# Shaping an antibody Fv against aspartate dehydrogenase

The starting design was an antibody Fv that had no reliably predicted placement on its target, aspartate dehydrogenase from Sporofaciens musculi (possibly a single domain of it). All structures and binding outcomes here were computed, and none was measured experimentally.

Target: MFHLFRKTKINPVTEKYDPNIQKPVLRCSICTGEQVAGFKDLHTGKFTDIMLIRNEKDLEAFKEQYGVTELTKEF

Starting design: VH: QVQLVQSGAEVKKPGSSVKVSCKASGYTITSSMIHWVRQAPGQGLEWIGYIYPSFDVTEYNQNFKDKATITADESTNTAYMELSSLRSEDTAFYFCARRDDGGAYWGQGTTVTVSS VL: DIQLTQSPSSLSASVGDRVTMSCKSSQSLKNWFLDKDLLAWYQQKPGKAPKLLIYWADKLQSGVPSRFSGSGSGTDFTLTISSLQPEDIATYYCHQYGGGSTFGGGTKLEIK

Modelled complex:
Amino acid sequence: MFHLFRKTKINPVTEKYDPNIQKPVLRCSICTGEQVAGFKDLHTGKFTDIMLIRNEKDLEAFKEQYGVTELTKEF
Amino acid sequence: QVQLVQSGAEVKKPGSSVKVSCKASGYTITSSMIHWVRQAPGQGLEWIGYIYPSFDVTEYNQNFKDKATITADESTNTAYMELSSLRSEDTAFYFCARRDDGGAYWGQGTTVTVSS
Amino acid sequence: DIQLTQSPSSLSASVGDRVTMSCKSSQSLKNWFLDKDLLAWYQQKPGKAPKLLIYWADKLQSGVPSRFSGSGSGTDFTLTISSLQPEDIATYYCHQYGGGSTFGGGTKLEIK
């Protein structure tokens, strides 16, 4: 599970995101099949990749860890 | 513009190893997967594996898990694929490839020839 | 573990012909989240890197002539060239990218 997070240290402790500043996004590759969960800054549009998602179980782990209920799909 | 430039052709003896490089420009390699694909002379495309550098995740084709090692060096923006215990069957073109929203990008290919 | 079987292995046709070729997957390629088939088609000419034609089974990549189209879902997929042109001489590969990566064996297309 934690080996799928960014190699920079991200604690497994659940932390909420701020929906006034950022939105949860699942970035989906068109050509390679990769799916990456992370947060997009609502002001700058910058995406921060947080976790590689290979199956539903990975996505549920991301949601639980960050208190996310739904993610926007982006390509 | 995204570009993948691979190291030059290699001629190797059986039993030795080779390390092929894939230098990226126009983006930072940590941002997506880099795949390695080979094509033996007159044959089809065969996927070797990928690395996603920001997650330090690799996956390999089962046929290559004891043959190939894929790494990345973020400081030089370069991915590498090392092949060990080379056999004549490893003679092929080797490509690195990645995606972005503008399409799929392939390196120019690297010929590896294994002969005694 | 996903295998792709392409047929025919080689194909000969005349300029202007409608050409079809098949790709069969050992497992469904429908993505669990996107409801898209993660199947692509590549064109490769001798000495060149492969060129992406189709992604998501049926979406045409930007810059690819509209005579190319993809169809199918789940496990059965088809690439169609509606009116064959001389520059379409190539080998065509299907590619799954939903669980690892797998290429089909290729269909070599020649002009009569």
């Amino acid at each position: 599970m934690f080996h799928l997070f960014r190699k920079t240290k991200i604690n497994p402790v659940t932390e909420k995101y701020d929906p006034n500043i950022q939105k949860p996004v699942l970035r989906c590759s068109i050509c390679t099949g990769e799916q990456v969960a992370g947060f997009k800054d609502l002001h700058t549009g910058k995406f921060t990749d947080i976790m590689l998602i290979r199956n539903e179980k990975d996505l549920e782990a991301f949601k639980e860890q960050y208190g996310v209920t739904e993610l926007t799909k982006e390509f | 513009q995204v570009q993948l430039v691979q190291s030059g052709a290699e001629v190797k003896k059986p039993g030795s190893s080779v390390k092929v490089s894939c230098k990226a420009s126009g983006y930072t390699i940590t941002s997506s997967m880099i795949h390695w694909v080979r094509q033996a002379p007159g044959q089809g495309l065969e996927w070797i594996g990928y690395i996603y550098p920001s997650f330090d995740v690799t996956e390999y084709n089962q046929n290559f898990k004891d043959k190939a090692t894929i790494t990345a060096d973020e400081s030089t923006n370069t991915a590498y694929m090392e092949l060990s215990s080379l056999r004549s069957e490893d003679t092929a073109f080797y490509f690195c490839a990645r995606r972005d929203d503008g399409g799929a990008y392939w390196g120019q290919g690297t010929t590896v020839t294994v002969s005694s | 573990d996903i295998q792709l079987t392409q047929s025919p292995s080689s194909l000969s046709a005349s300029v202007g012909d409608r050409v079809t070729m098949s790709c069969k997957s050992s497992q469904s390629l429908k993505n669990w989240f996107l409801d898209k088939d993660l199947l692509a088609w590549y064109q490769q000419k001798p000495g060149k890197a492969p060129k992406l034609l189709i992604y998501w089974a049926d979406k045409l990549q930007s810059g690819v002539p509209s005579r190319f189209s993809g169809s199918g879902s789940g496990t059965d997929f088809t690439l169609t060239i509606s009116s064959l042109q001389p520059e379409d001489i190539a080998t065509y590969y299907c590619h799954q990218y939903g669980g690892g990566s797998t290429f089909g064996g290729g269909t070599k297309l020649e002009i009569k």

The prefixes H: and L: mark the binder's heavy and light chains, and unprefixed residues belong to the target. Numbering is sequential along each chain and follows no antibody scheme. Each variant was built on, and compared with, the best design so far, called the working design.

## H:M33A

For the H:M33A variant, predicted binding strength grew greatly. The Fv now took up a defined position, with H:Ala33 in CDR-H1 resting against target Glu34. Methionine's long side chain may have prevented a close approach that alanine's methyl group allowed. This became the working design.

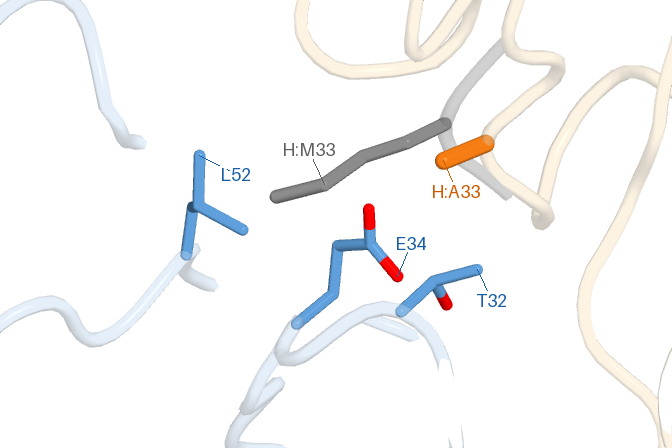
H:M33A near target Thr32, Glu34 and Leu52, with the old side chain gray, the new one orange and target residues blue, as in all the close-ups. In every panel, a dashed line is a polar contact in that particular model; the text counts only contacts that most of the models share.

## L:Y55I

On this prediction, L:Y55I made binding weaker. The framework tyrosine had lain against target Ile30, and isoleucine reached Cys31 as well. Although the heavy chain gained some contacts, H:Ser31 lost its hydrogen bonds to Arg27 and Asp49, and H:Ala33 left Glu34. Replacing a flat ring with a branched side chain may have shifted how the Fv sat. Tyrosine stayed.

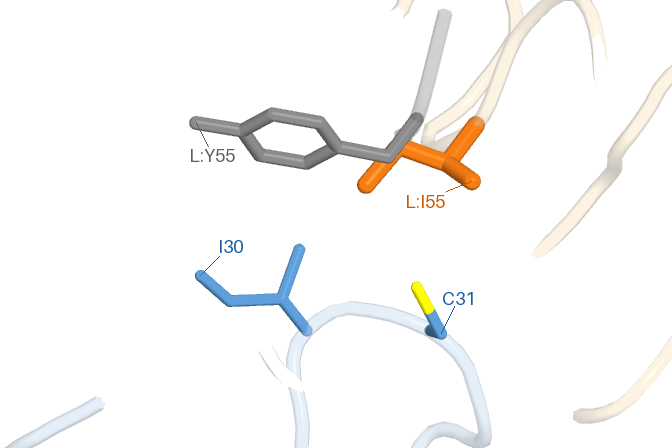
L:Y55I beside target Ile30 and Cys31.

## H:S54N

In a word, the prediction for H:S54N was better. Like serine, this CDR-H2 asparagine hydrogen-bonded to target Asp49 and, backbone to backbone, to Lys7. Its larger amide also fitted against Arg6 and Asp49, probably improving the fit without sacrificing polarity. Elsewhere H:Val57 reached Leu4, while H:Ser31 gave up its bond to Asp49. The mutation was carried forward.

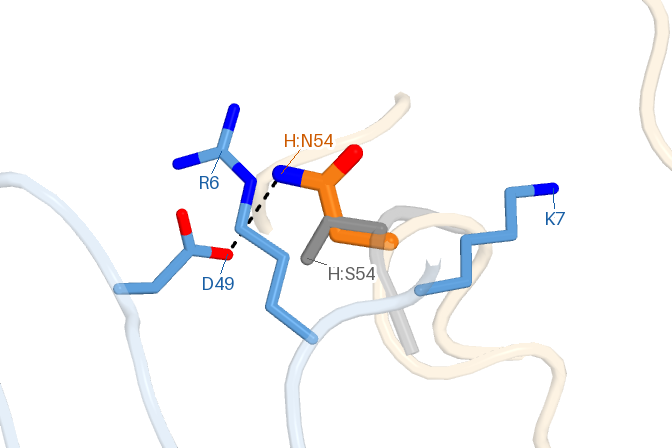
H:S54N with target Arg6, Lys7 and Asp49.

## H:F55Y

As modelled, H:F55Y rendered the binder far less sticky toward the target. The CDR-H2 phenylalanine had nestled among target Phe5, Arg6, Val36, Asp49, Ile50, Met51 and Leu52. With tyrosine, the Fv could no longer be placed with confidence. This largely hydrophobic patch presumably offered the added hydroxyl too little room or no partner. Phenylalanine was retained.

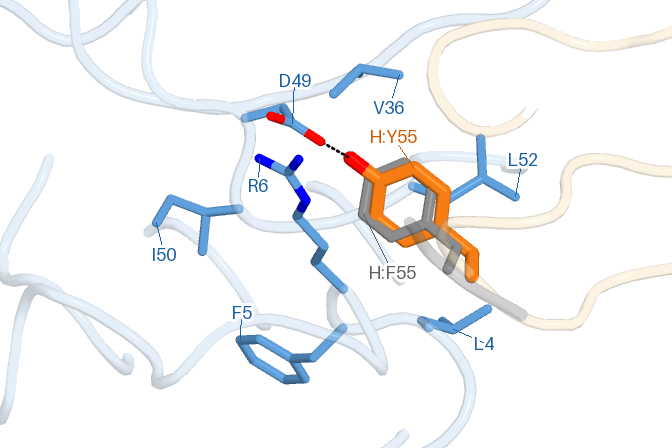
H:F55Y among target residues including Phe5, Val36, Ile50 and Leu52.

## H:D101L

The model suggested that H:D101L severely hindered recognition of the target. Both aspartate and leucine met target Phe75 from this CDR-H3 position. Elsewhere, H:Pro53 lost its backbone hydrogen bond to Lys7 and H:Val57 left Leu4, while H:Arg99 moved away from Arg27 and touched Cys31. These shifts did not clearly explain so large a loss. The mutation was dropped.

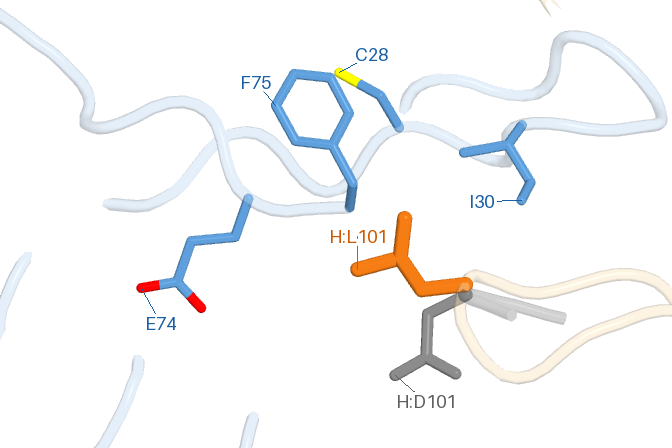
H:D101L near target Cys28, Ile30, Glu74 and Phe75.

## H:N54T

For the H:N54T variant, computed binding strength shrank sharply. Threonine preserved the contacts with target Arg6 and Asp49 and the backbone bond to Lys7, but lacked the hydrogen bond to Asp49 that both serine and asparagine had made. That loss was a plausible cause, with threonine's branching perhaps turning its hydroxyl away. Asparagine stayed.

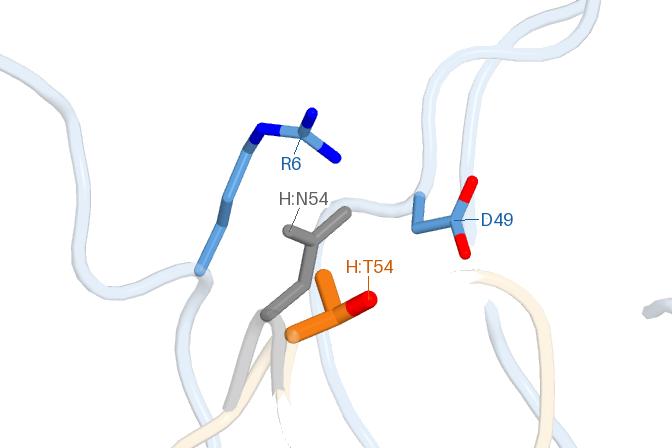
H:N54T beside target Arg6 and Asp49.

## H:P53T + H:R99V

Together, H:P53T + H:R99V were predicted to make binding weaker. In CDR-H2, threonine kept proline's backbone hydrogen bond to target Lys7. In CDR-H3, arginine had touched Ser29, Thr32 and the similarly charged Arg27, whereas valine touched Cys31 and Thr32 and bonded through its backbone to Ser29. The pair thus fell short despite removing a likely repulsion. Neither mutation could be blamed individually, and both were discarded.

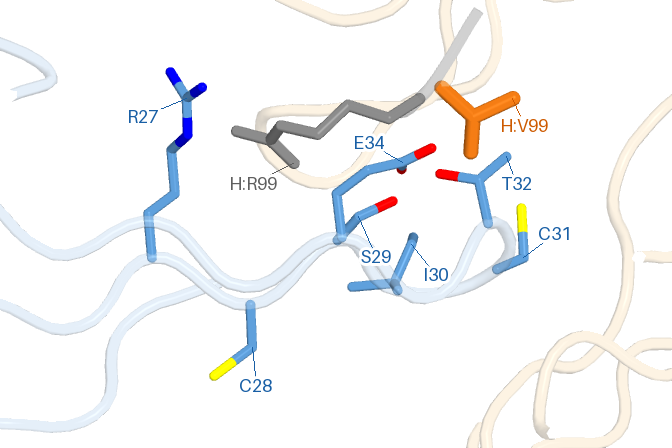
H:R99V with target residues including Arg27, Ser29, Cys31 and Thr32.

## L:L34D

The computed verdict on L:L34D, in a word, was worse. The CDR-L1 leucine had leaned against target Cys28, Lys73 and Phe75, and aspartate traded this for a salt bridge with Lys73. Nearby, L:Asn31 lost its hydrogen bond to Gln35. The charge pair apparently could not repay the lost nonpolar contact, so leucine remained.

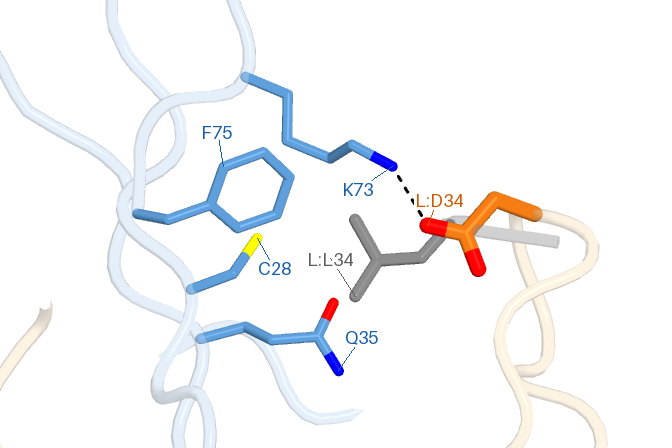
L:L34D with target Cys28, Gln35, Lys73 and Phe75.

## H:A104V

In the model, H:A104V rendered the binder stickier toward the target. Alanine in CDR-H3 had only grazed target Cys31, while valine sat firmly against it, with no contact changes elsewhere. The extra methyl groups probably filled a small gap. Valine joined the working design.

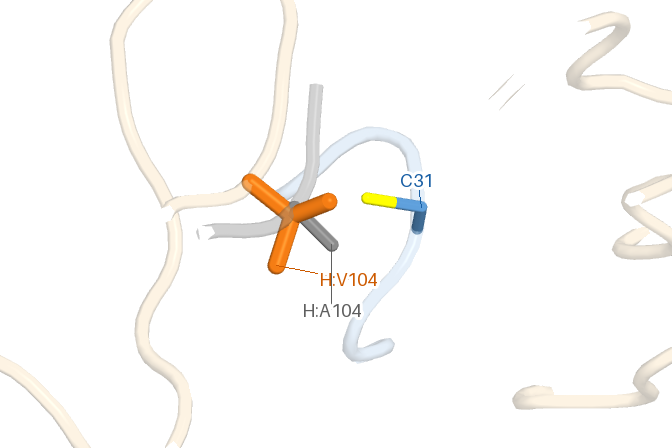
H:A104V beside target Cys31.

## L:W32Q

The prediction suggested that L:W32Q greatly hindered recognition. The CDR-L1 tryptophan had spread across target Ile53, Asn55 and the helical residues Glu56 and Leu59. Glutamine found no lasting contact, and the bond from L:Asn31 to Gln35 also disappeared. A flexible polar side chain was seemingly a poor substitute for the broad indole ring. Tryptophan was kept.

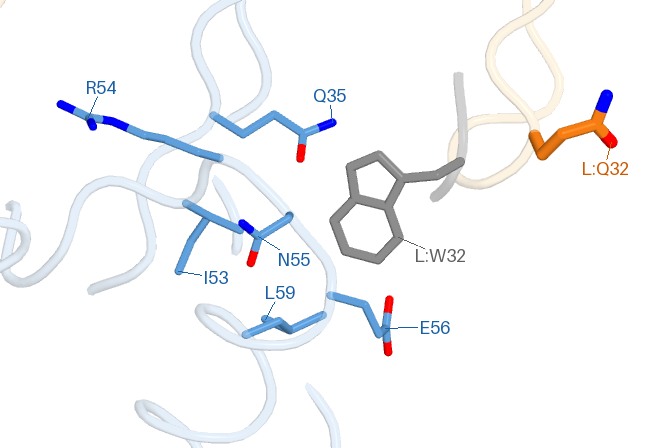
L:W32Q near target residues including Ile53, Asn55, Glu56 and Leu59.

## H:Y52F

For the H:Y52F variant, expected binding strength fell steeply. The CDR-H2 tyrosine had hydrogen-bonded to target Arg27 and Asp49 while lying against Val36 and Asp49. Phenylalanine touched Glu34, Val36 and Leu52 but made neither bond. Since the side chains differ only by a hydroxyl, that group probably anchored the ring to these charged strand residues. Tyrosine remained.

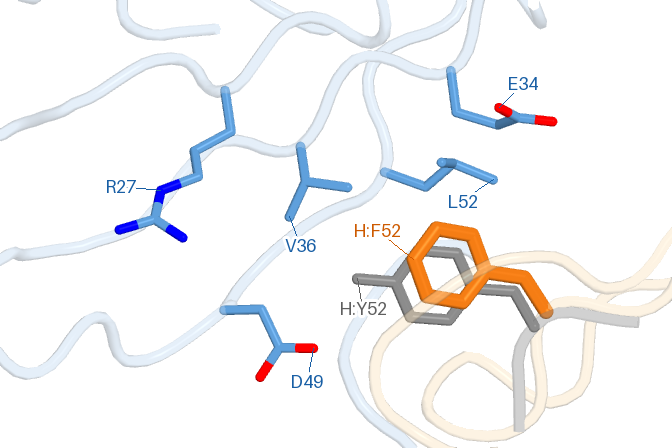
H:Y52F with target Arg27, Glu34, Val36, Asp49 and Leu52.

## H:R99G + L:F33L

On this prediction, H:R99G + L:F33L made binding stronger. Glycine removed the positive charge beside target Arg27 and formed a backbone hydrogen bond to Ser29. Neighbouring H:Asp100 gained a salt bridge with Arg27, although it also approached the negative Glu34. In CDR-L1, leucine kept phenylalanine's contacts with Leu26 and Lys73 but lost Leu59, while CDR-H2 gave up its backbone bonds to Lys7.

Better charge pairing at Arg27 may have helped, but neither mutation was tested alone, and the earlier pair that removed H:Arg99 had fared worse. Both mutations were carried forward.

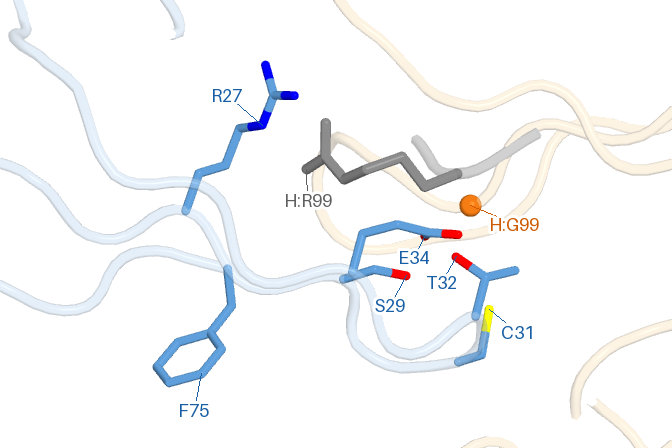
H:R99G with target residues including Arg27, Ser29 and Glu34.

## H:D101V

The predicted effect of H:D101V was, in a word, neutral. Aspartate now only brushed target Phe75, and valine made similarly faint contact with Ile30 and Phe75. H:Asn54 regained its backbone bond to Lys7, and H:Phe55 its contacts with Phe5 and Arg6, without clear benefit. The working design was unchanged.

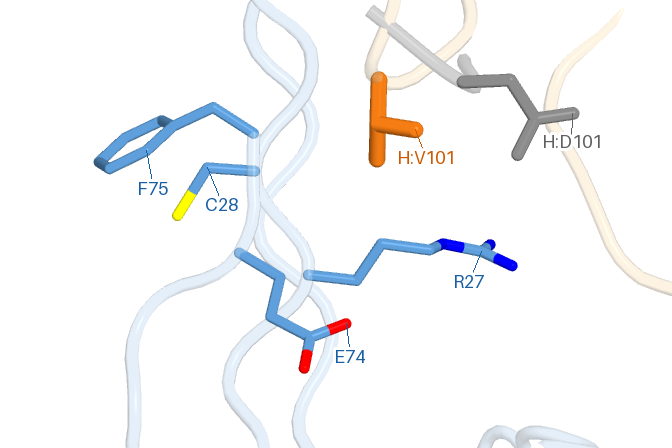
H:D101V near target Arg27, Cys28, Glu74 and Phe75.

## H:D101G

As computed, H:D101G left the binder about as sticky as before. Glycine had no persistent target contact, and the same CDR-H2 contacts returned. The aspartate side chain therefore seemed to contribute little. Leucine's earlier penalty might have reflected its greater size or the different working design. Aspartate stayed.

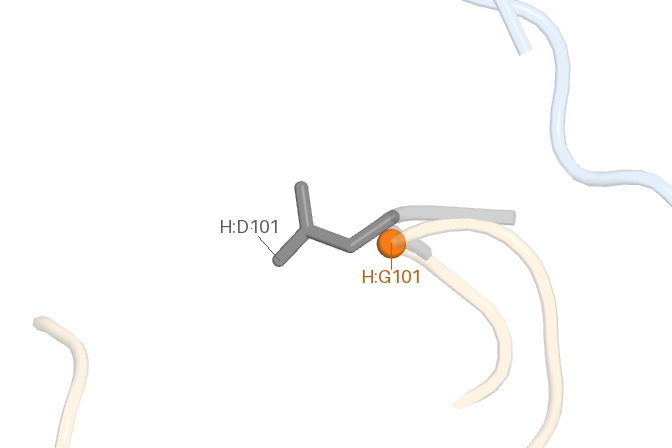
H:D101G, with no target residue close enough to be drawn.

## H:G103N

The model suggested that H:G103N hardly affected recognition. Both glycine and asparagine merely skimmed target Ile30 and Cys31 from CDR-H3, so the amide apparently found nothing useful to engage. H:Asp100 moved away from Glu34 without evident gain. The mutation was not adopted.

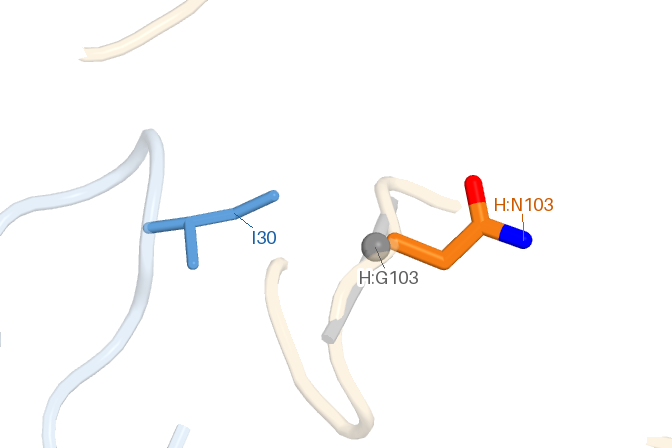
H:G103N beside target Ile30.

## The resulting design and what the target wanted

The best design overall carried H:M33A + H:S54N + H:R99G + H:A104V + L:F33L. It was predicted to bind far better than the start, through a confidently modelled interface.

Final design: VH: QVQLVQSGAEVKKPGSSVKVSCKASGYTITSSAIHWVRQAPGQGLEWIGYIYPNFDVTEYNQNFKDKATITADESTNTAYMELSSLRSEDTAFYFCARGDDGGVYWGQGTTVTVSS VL: DIQLTQSPSSLSASVGDRVTMSCKSSQSLKNWLLDKDLLAWYQQKPGKAPKLLIYWADKLQSGVPSRFSGSGSGTDFTLTISSLQPEDIATYYCHQYGGGSTFGGGTKLEIK

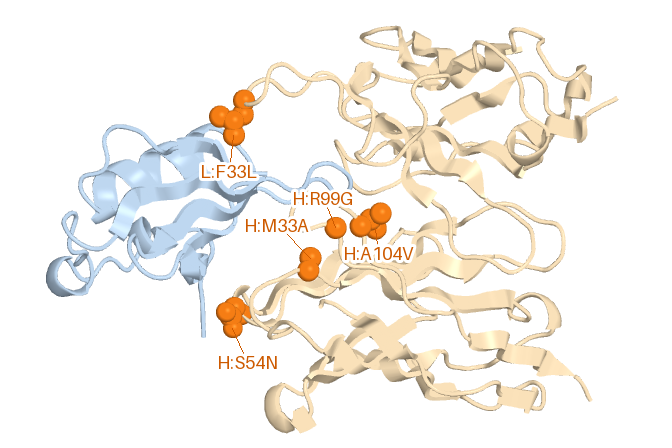
The whole final complex, with the target pale blue, the binder pale orange and side chains that differ from the start as orange spheres.

In the heavy chain, the predictions favored a small H:Ala33 against target Glu34 and precise chemistry in CDR-H2: the hydroxyl of H:Tyr52 for Arg27 and Asp49, the amide of H:Asn54 for Asp49, and the plain ring of H:Phe55 for the patch around Val36 and Leu52. On the target's Ile30 and Cys31 loop, they favored aromatic L:Tyr55 and compact, hydrophobic H:Val104, alongside the untested L:Tyr97. In CDR-L1, they preferred broad L:Trp32 over Asn55 and Glu56, and nonpolar L:Leu34 against Lys73 and Phe75. H:Gly99 and L:Leu33 were favored as a pair, with H:Asp100 meeting Arg27.

Positions H:101 and H:103 tolerated some changes, although leucine at H:101 was costly where it was tried. The predictions also argued against methionine's bulk at H:33, removing the hydroxyl at H:52, adding one at H:55, threonine at H:54, isoleucine at L:55, and exchanging the hydrophobic side chains at L:32 or L:34 for polar ones, even to gain a salt bridge.